Fitting a nanobody to a tryptophan among aspartates

A single tryptophan, the only one in the target, sits in a loop flanked by aspartates. It offers a broad aromatic face amid negative charge. The target is a ribbon-helix-helix domain protein from Ruminococcus, the antitoxin component of a toxin-antitoxin system, and the binder is a nanobody, numbered sequentially along its chain. All structures and effects on binding here are a model's plausible guesses, not measurements.

Target sequence: MGSAKRRQEEFDDARNRGTEILIEEGVISRCEHHEEIVTDNWDDSGLSKAQDRFAAEMAGKFTREECDEFLDSIIKDAPNDCPLCEKFEAE

Starting nanobody: QVQLQESGGGLVQAGGSLRLSCAASGRTSSLSLMGWFRQAPGKEREFVTAIRIRYDKTNYADSVKGRFTISRDNAKNTAYLQMNSLKPEDTAVYYCAGREVVTRGDIYEYDYWGQGTQVTVSS

Structure prediction before any mutation:
């Protein structure tokens, strides 16, 4: 029970940190108006650096392969455009 | 270098469907983006759709959204364009395109092009 909860917290923390690194390297962006939304920039120029930085920070907690999978899932889940901005513009 | 070859074009009645294929060969591991463009007689070439290979993320022109679907078979290095509810204005030569690196501002510029396949939609 406790170790499963601790592992889930480690996953959540890693995903949050991976998201910040991807934003810093320009792969994704936080919506200016809806801070909970990140969007995919369709820009891989910073991806290699983001991968290297994230794997270095997670050393001992997650493998390089696991780190790359975190970043891939974040990018895959990010919409191309903020859906809340699109909804308000249509209204 | 990458070579692209389209197939699956033809004549179809309005409301019908066609499935185009784009087989990639050569240094295909270098591709990050595959897409489809079309050019009707007397018109400029226009973007139809693209797929990011690593993430299977897609973009569609508004004129085809909901009717066309791009997909990919990783094992065969082949992209597909399923075209449903075809209209006469979809008549064009369809081109497959490929790009090695996705960068903001260059997502409509492509390095490799196929020779095109004709799609004709009759009323």
């Amino acid at each position: 029970m406790g170790s499963a909860k601790r592992r889930q917290e480690e996953f959540d923390d890693a995903r949050n940190r991976g998201t910040e690194i991807l934003i810093e390297e320009g792969v994704i962006s936080r919506c200016e108006h809806h801070e909970e939304i990140v969007t995919d920039n369709w820009d891989d120029s910073g991806l290699s650096k983001a991968q290297d930085r994230f794997a270095a920070e997670m050393a001992g907690k997650f493998t390089r392969e696991e780190c790359d999978e975190f970043l891939d899932s974040i990018i895959k889940d990010a919409p191309n455009d903020c859906p809340l901005c699109e909804k308000f513009e249509a209204e | 270098q990458v070579q692209l070859q389209e197939s699956g074009g033809g004549l179809v009645q309005a409301g019908g469907s066609l499935r185009l294929s784009c087989a990639a060969s050569g240094r295909t591991s270098s591709l990050s983006l595959m897409g489809w463009f079309r050019q009707a007689p007397g018109k400029e070439r226009e973007f139809v759709t693209a797929i990011r290979i690593r993430y299977d993320k897609t973009n569609y022109a508004d004129s085809v959204k909901g009717r066309f679907t791009i997909s990919r078979d990783n094992a065969k290095n082949t992209a597909y364009l399923q075209m449903n509810s075809l209209k006469p204005e979809d008549t064009a030569v369809y081109y497959c395109a490929g790009r090695e690196v996705v960068t903001r501002g260059d997502i409509y510029e492509y390095d490799y092009w196929g020779q095109g396949t004709q799609v004709t939609v009759s009323s």

The tryptophan is target W42. At the start, binder L33 in CDR1, R52 and N59 in CDR2, and V102 and I107 in CDR3 pack against it. Binder R52, R54 and K57 form salt bridges with target aspartates. Each variant is made from the best design so far and compared with it.

The first variant is T103R+R104Y in CDR3, and predicted affinity decreases. Binder T103 only grazes target W42 and D43, whereas R103 forms a salt bridge with target D52. Next door, R104 rests against target N41 and D43, but Y104 finds no steady partner. The new bridge evidently does not make the pair worthwhile, and neither change is kept.

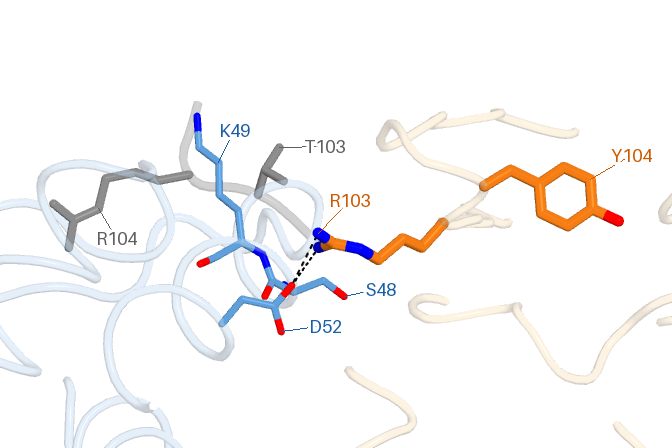
T103R+R104Y near target S48, K49 and D52, with the old binder overlaid on the new pose, old side chains in gray, new ones in orange and target residues in blue. These views use one predicted model apiece and draw its polar contacts as dashes; the description keeps to bonds found in a majority of the models.

A50S, in CDR2, is predicted to be harmless. Alanine and serine both just brush target W42, so the added hydroxyl seems to have little to do. With no gain, A50 stays.

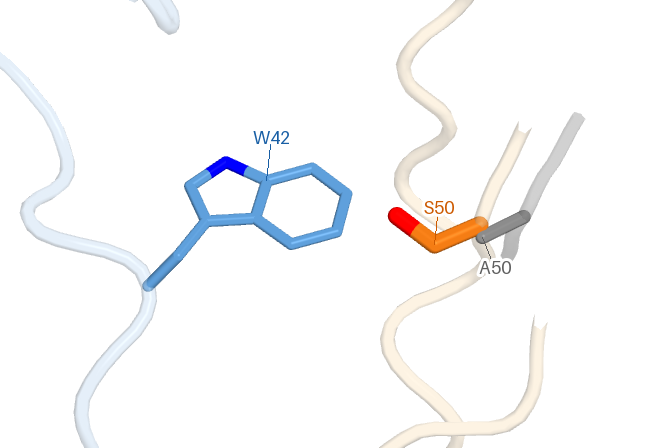
A50S beside target W42.

With R104Y alone, predicted affinity decreases. The arginine's packing on target N41 and D43 again disappears, and the tyrosine makes no lasting contact. Elsewhere, binder S32 meets target D44, R54 meets L47, and N59 hydrogen-bonds to N80, but these gains do not compensate. A bulky ring probably fits poorly at this edge of the loop, and R104 is retained.

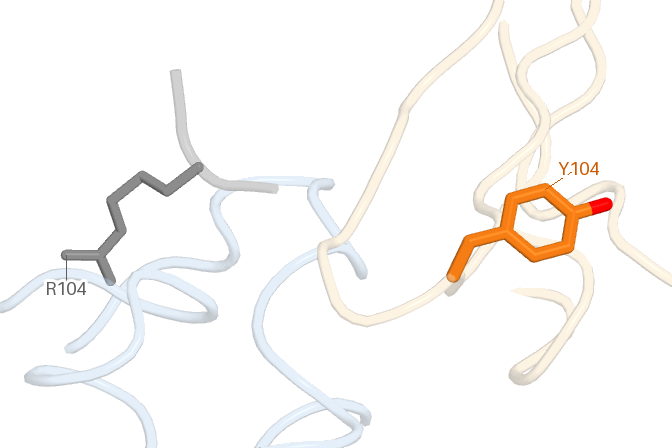
R104Y, with the old binder overlaid on the new pose and no target residue near enough to draw.

K57V+T58W, in CDR2, is predicted to be very damaging. Binder K57 packs against target D40 and K76, forms a salt bridge with D40, and hydrogen-bonds to the backbone of I75 and A78. The backbone of T58 bonds to target N80. The variant cannot be placed reliably on the target. Valine lacks the lysine's reach and charge, a likely cause, although the large tryptophan may share the blame.

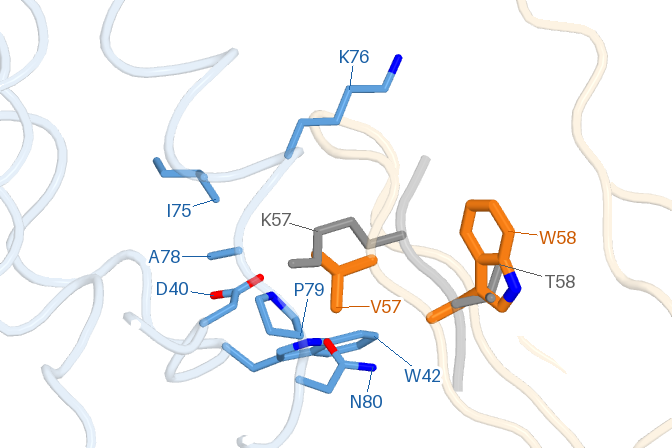
K57V+T58W overlaid on the earlier pose, near target D40, I75, K76, A78 and N80.

For R54Y+Y55I, also in CDR2, predicted affinity decreases sharply. The original pair addresses a target helix: R54 forms a salt bridge with D72, while Y55 lies against D72 and I75. The variant removes the charge from one position and the flat ring from the other, and no dependable binding arrangement emerges.

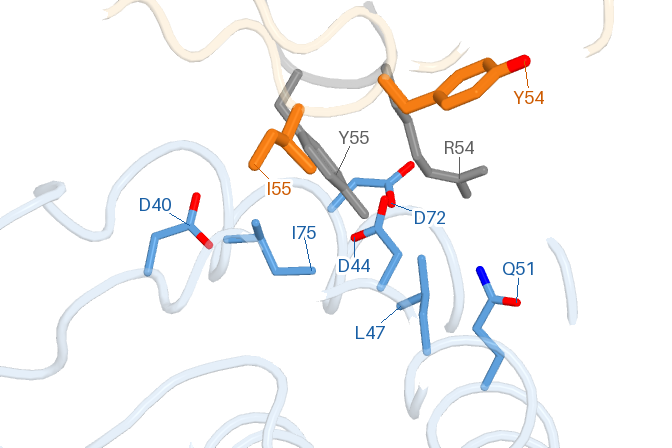
R54Y+Y55I overlaid on the earlier pose, near target L47, Q51, D72 and I75.

R54A+Y55F is predicted to be very harmful. Phenylalanine keeps a ring at binder position 55, dropping only the hydroxyl, but alanine cannot bridge to target D72. The model cannot settle on a complex, so keeping the ring is not enough in this combination.

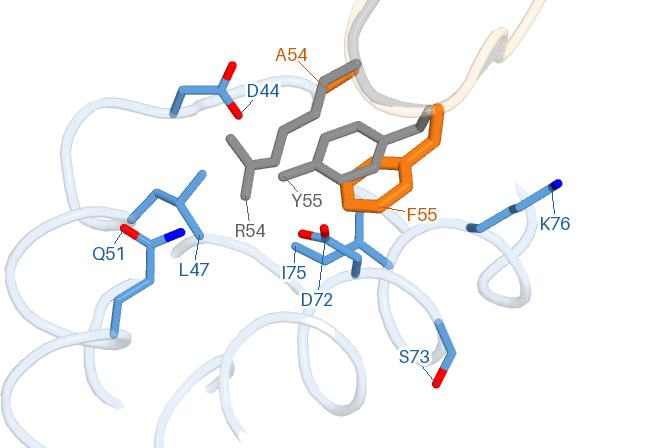
R54A+Y55F overlaid on the earlier pose, near target D72, I75 and K76.

R54L by itself is predicted to be harmful. The salt bridge to target D72 gives way to a faint touch on K76. Since binder Y55 is unchanged, this variant isolates position 54 and suggests that a hydrophobic side chain cannot stand in for the positive charge.

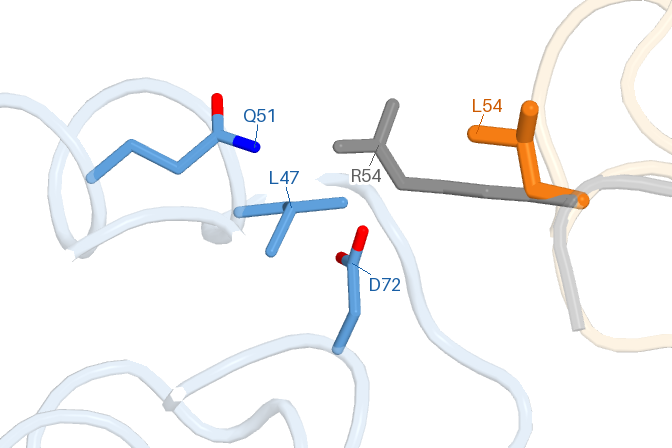
R54L near target L47, Q51 and D72.

With Y55L, predicted affinity decreases. The tyrosine packs on target D72 and I75, while the leucine variant has no trustworthy placement from which to read contacts. Leucine is shorter and branched, and may cover this stretch of helix less well. Binder Y55 therefore matters in its own right, and it stays.

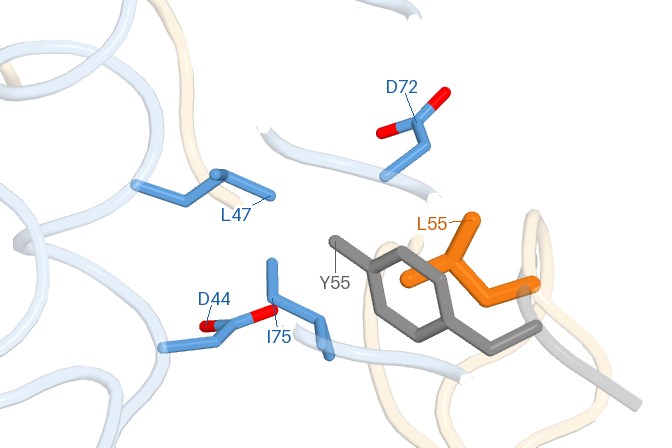
Y55L near target D44, L47, D72 and I75.

R52I, in CDR2, is predicted to be severely damaging. Binder R52 does two jobs, packing on target W42 and forming salt bridges with both D40 and D44. With isoleucine, the position of the binder becomes uncertain. Arginine's long chain and flat, charged tip suit a ring set between acids, while isoleucine offers only a short hydrophobic surface, which probably explains the loss.

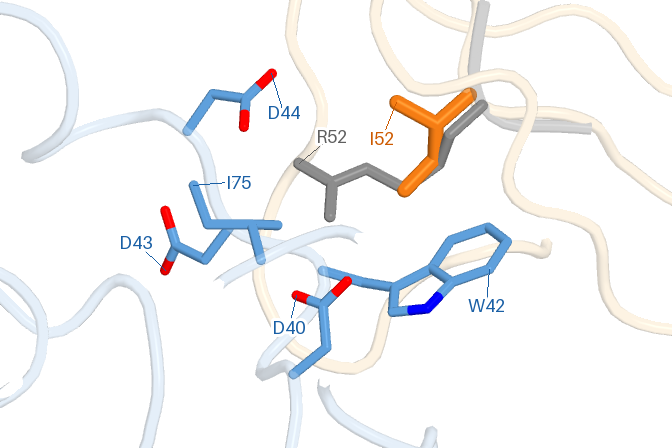
R52I among target D40, W42, D43 and D44.

Under R54D, predicted affinity decreases greatly. The change puts a negative charge where the arginine paired with target D72, and no credible complex results. The penalty exceeds that of leucine, as one would expect if repulsion is added to the loss of a salt bridge.

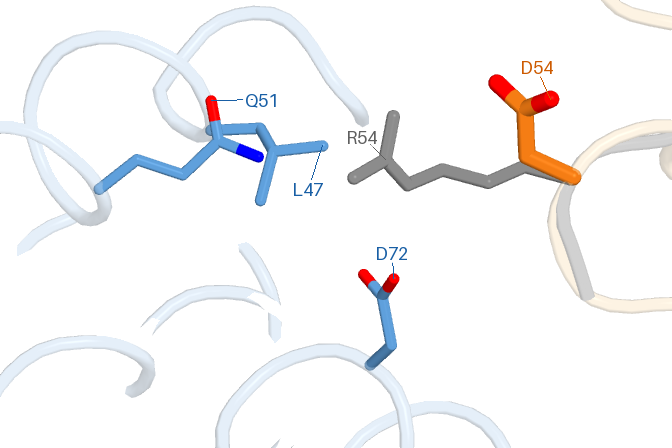
R54D overlaid on the earlier pose, near target L47, Q51 and D72.

R54H+Y55F is predicted to be highly damaging. Histidine is shorter than arginine and mostly uncharged at neutral pH, so it is probably a poor partner for target D72. The binding arrangement is again unresolved. Because Y55F is not tested alone, the worth of the tyrosine's hydroxyl remains unknown.

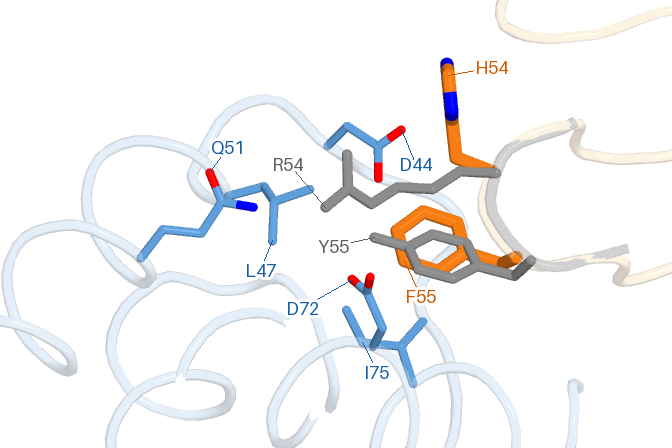
R54H+Y55F overlaid on the earlier pose, near target L47, D72 and I75.

With R52N+R54P, predicted affinity decreases steeply. The variant removes the arginines that bridge to target D40, D44 and D72, and the model finds no convincing fit. Proline may also distort CDR2, but the lost charges offer a sufficient explanation. The starting nanobody is still the best design so far.

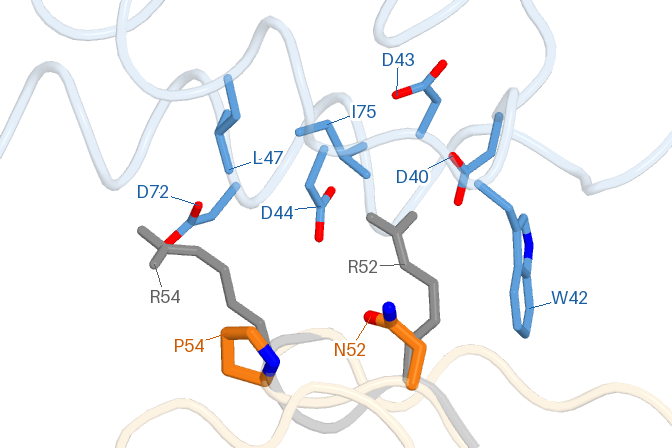
R52N+R54P overlaid on the earlier pose, near target D40, W42, D44 and D72.

T58P, in CDR2, is predicted to be helpful. Threonine and proline make the same backbone hydrogen bond to target N80, so the contacts do not explain the gain. Proline restricts the backbone and might hold binder K57 and N59 in a useful shape. The change is carried forward.

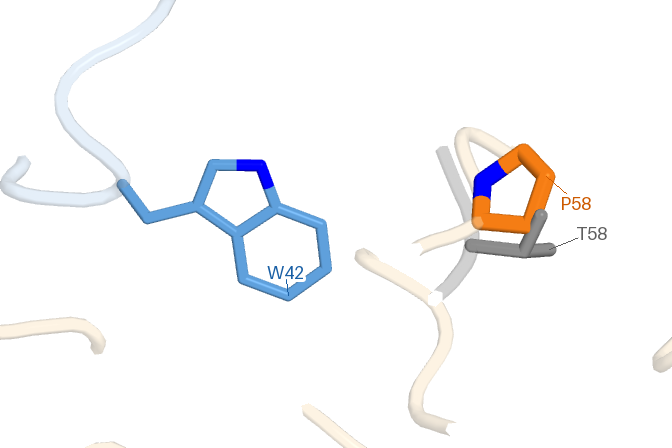
T58P near target W42.

With V102T+I107L in CDR3, predicted affinity increases. Binder V102 packs on target W42 and makes a backbone-to-backbone hydrogen bond with D44, whereas T102 only skims S45. In exchange, I107, which by now scarcely reaches W42, becomes a leucine that packs against it. Binder R99 also gains a hydrogen bond to the W42 backbone, S32 packs on target D44, and R52 packs on D40. CDR3 seems to settle differently around the tryptophan, though neither change can be credited alone. Both join T58P in the best design so far.

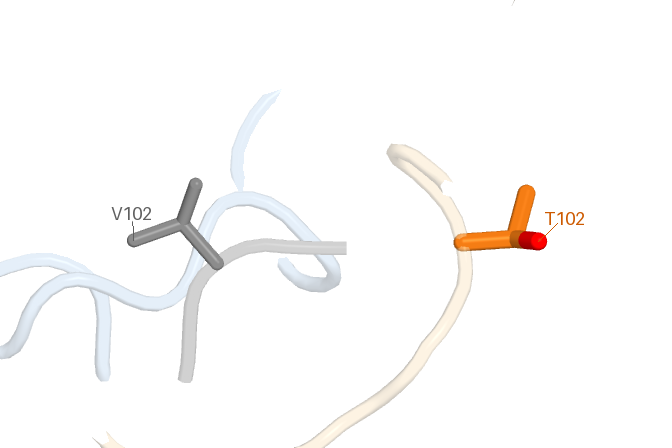
V102T, with the old binder overlaid on the new pose and no target residue near enough to draw.

N59E+L107F, spanning CDR2 and CDR3, is predicted to be very harmful. Binder F107 packs on target W42 as the leucine does. E59 keeps the asparagine's packing on W42 and N80 and adds a hydrogen bond to N80, but it brings a negative charge close to target D81. The backbone bond from binder P58 to N80 is also lost. Repulsion is a plausible cause, although the bulkier phenylalanine may contribute. Both changes are dropped.

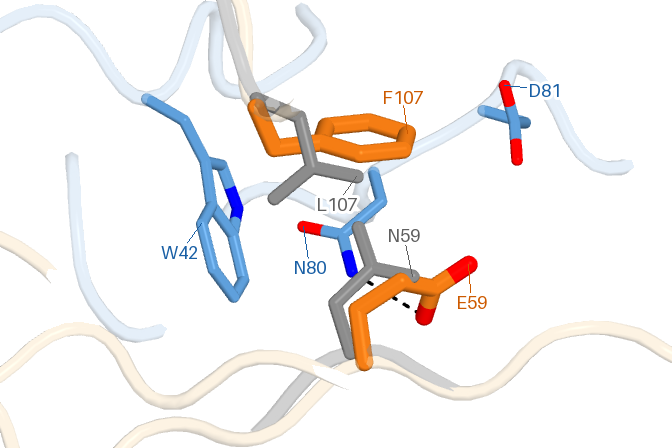
N59E+L107F near target W42, N80 and D81.

R104P, in CDR3, is predicted to be tolerated. In this background the arginine has only glancing contact with target D43 and S45, and the proline packs on S45. Unlike the earlier tyrosine, proline is compact and finds a partner, and the arginine now has less to lose. Either difference could explain the milder result. With no clear gain, R104 stays.

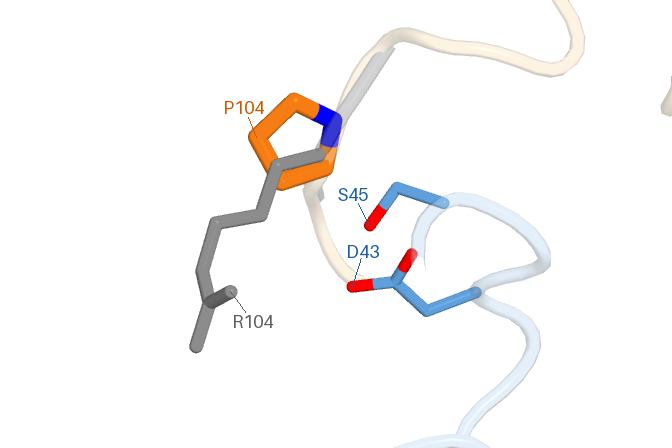
R104P beside target D43 and S45.

For V101S+R104P, both in CDR3, predicted affinity is about unchanged. Binder V101 lightly touches target D44 and S45, while S101 makes a backbone-to-backbone hydrogen bond with S45. P104 again rests on S45. These added contacts bring no evident benefit, and the pair is not adopted.

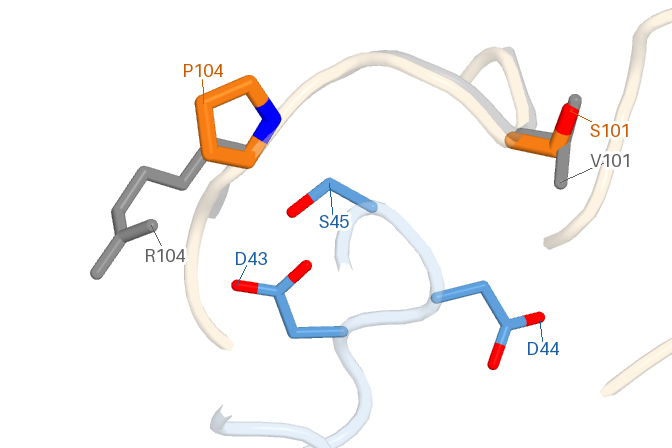
V101S+R104P beside target D43, D44 and S45.

The best design overall is T58P+V102T+I107L. Its predicted affinity is far higher than that of the starting nanobody, and its interface is modelled with confidence.

Final nanobody: QVQLQESGGGLVQAGGSLRLSCAASGRTSSLSLMGWFRQAPGKEREFVTAIRIRYDKPNYADSVKGRFTISRDNAKNTAYLQMNSLKPEDTAVYYCAGREVTTRGDLYEYDYWGQGTQVTVSS

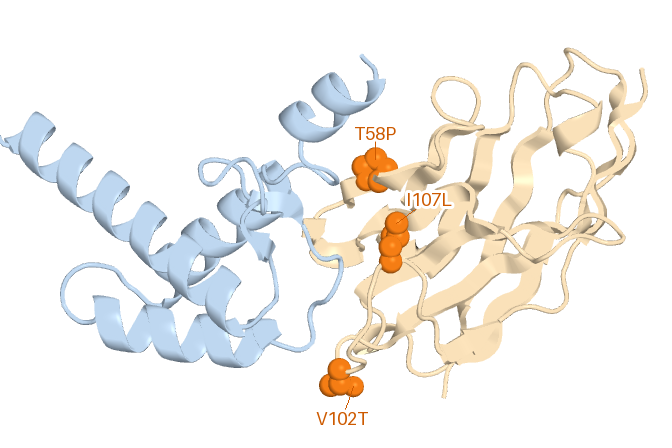
The whole final complex, with the target in pale blue, the binder in pale orange and the side chains that differ from the start as orange spheres.

The predictions favor a binder that surrounds target W42 and answers the acids around it with positive charge. CDR2 carries much of the interface. It needs arginine at 52 for W42, D40 and D44, arginine at 54 for D72, and tyrosine at 55 against the helix bearing D72, I75 and K76. Lysine at 57, linking D40 to the backbone of I75 and A78, also looks worth keeping, though it is only replaced as part of a pair.

Around that core, the predictions favor proline at binder position 58 and threonine at 102 together with leucine at 107, which joins L33 and N59 against the tryptophan. Serine at 50 and proline at 104, with or without serine at 101, make little difference. The predictions argue against removing the CDR2 arginines, trading the ring at 55 for leucine, and putting tyrosine at 104. They also warn against acidic side chains facing target D72 and, less certainly, D81.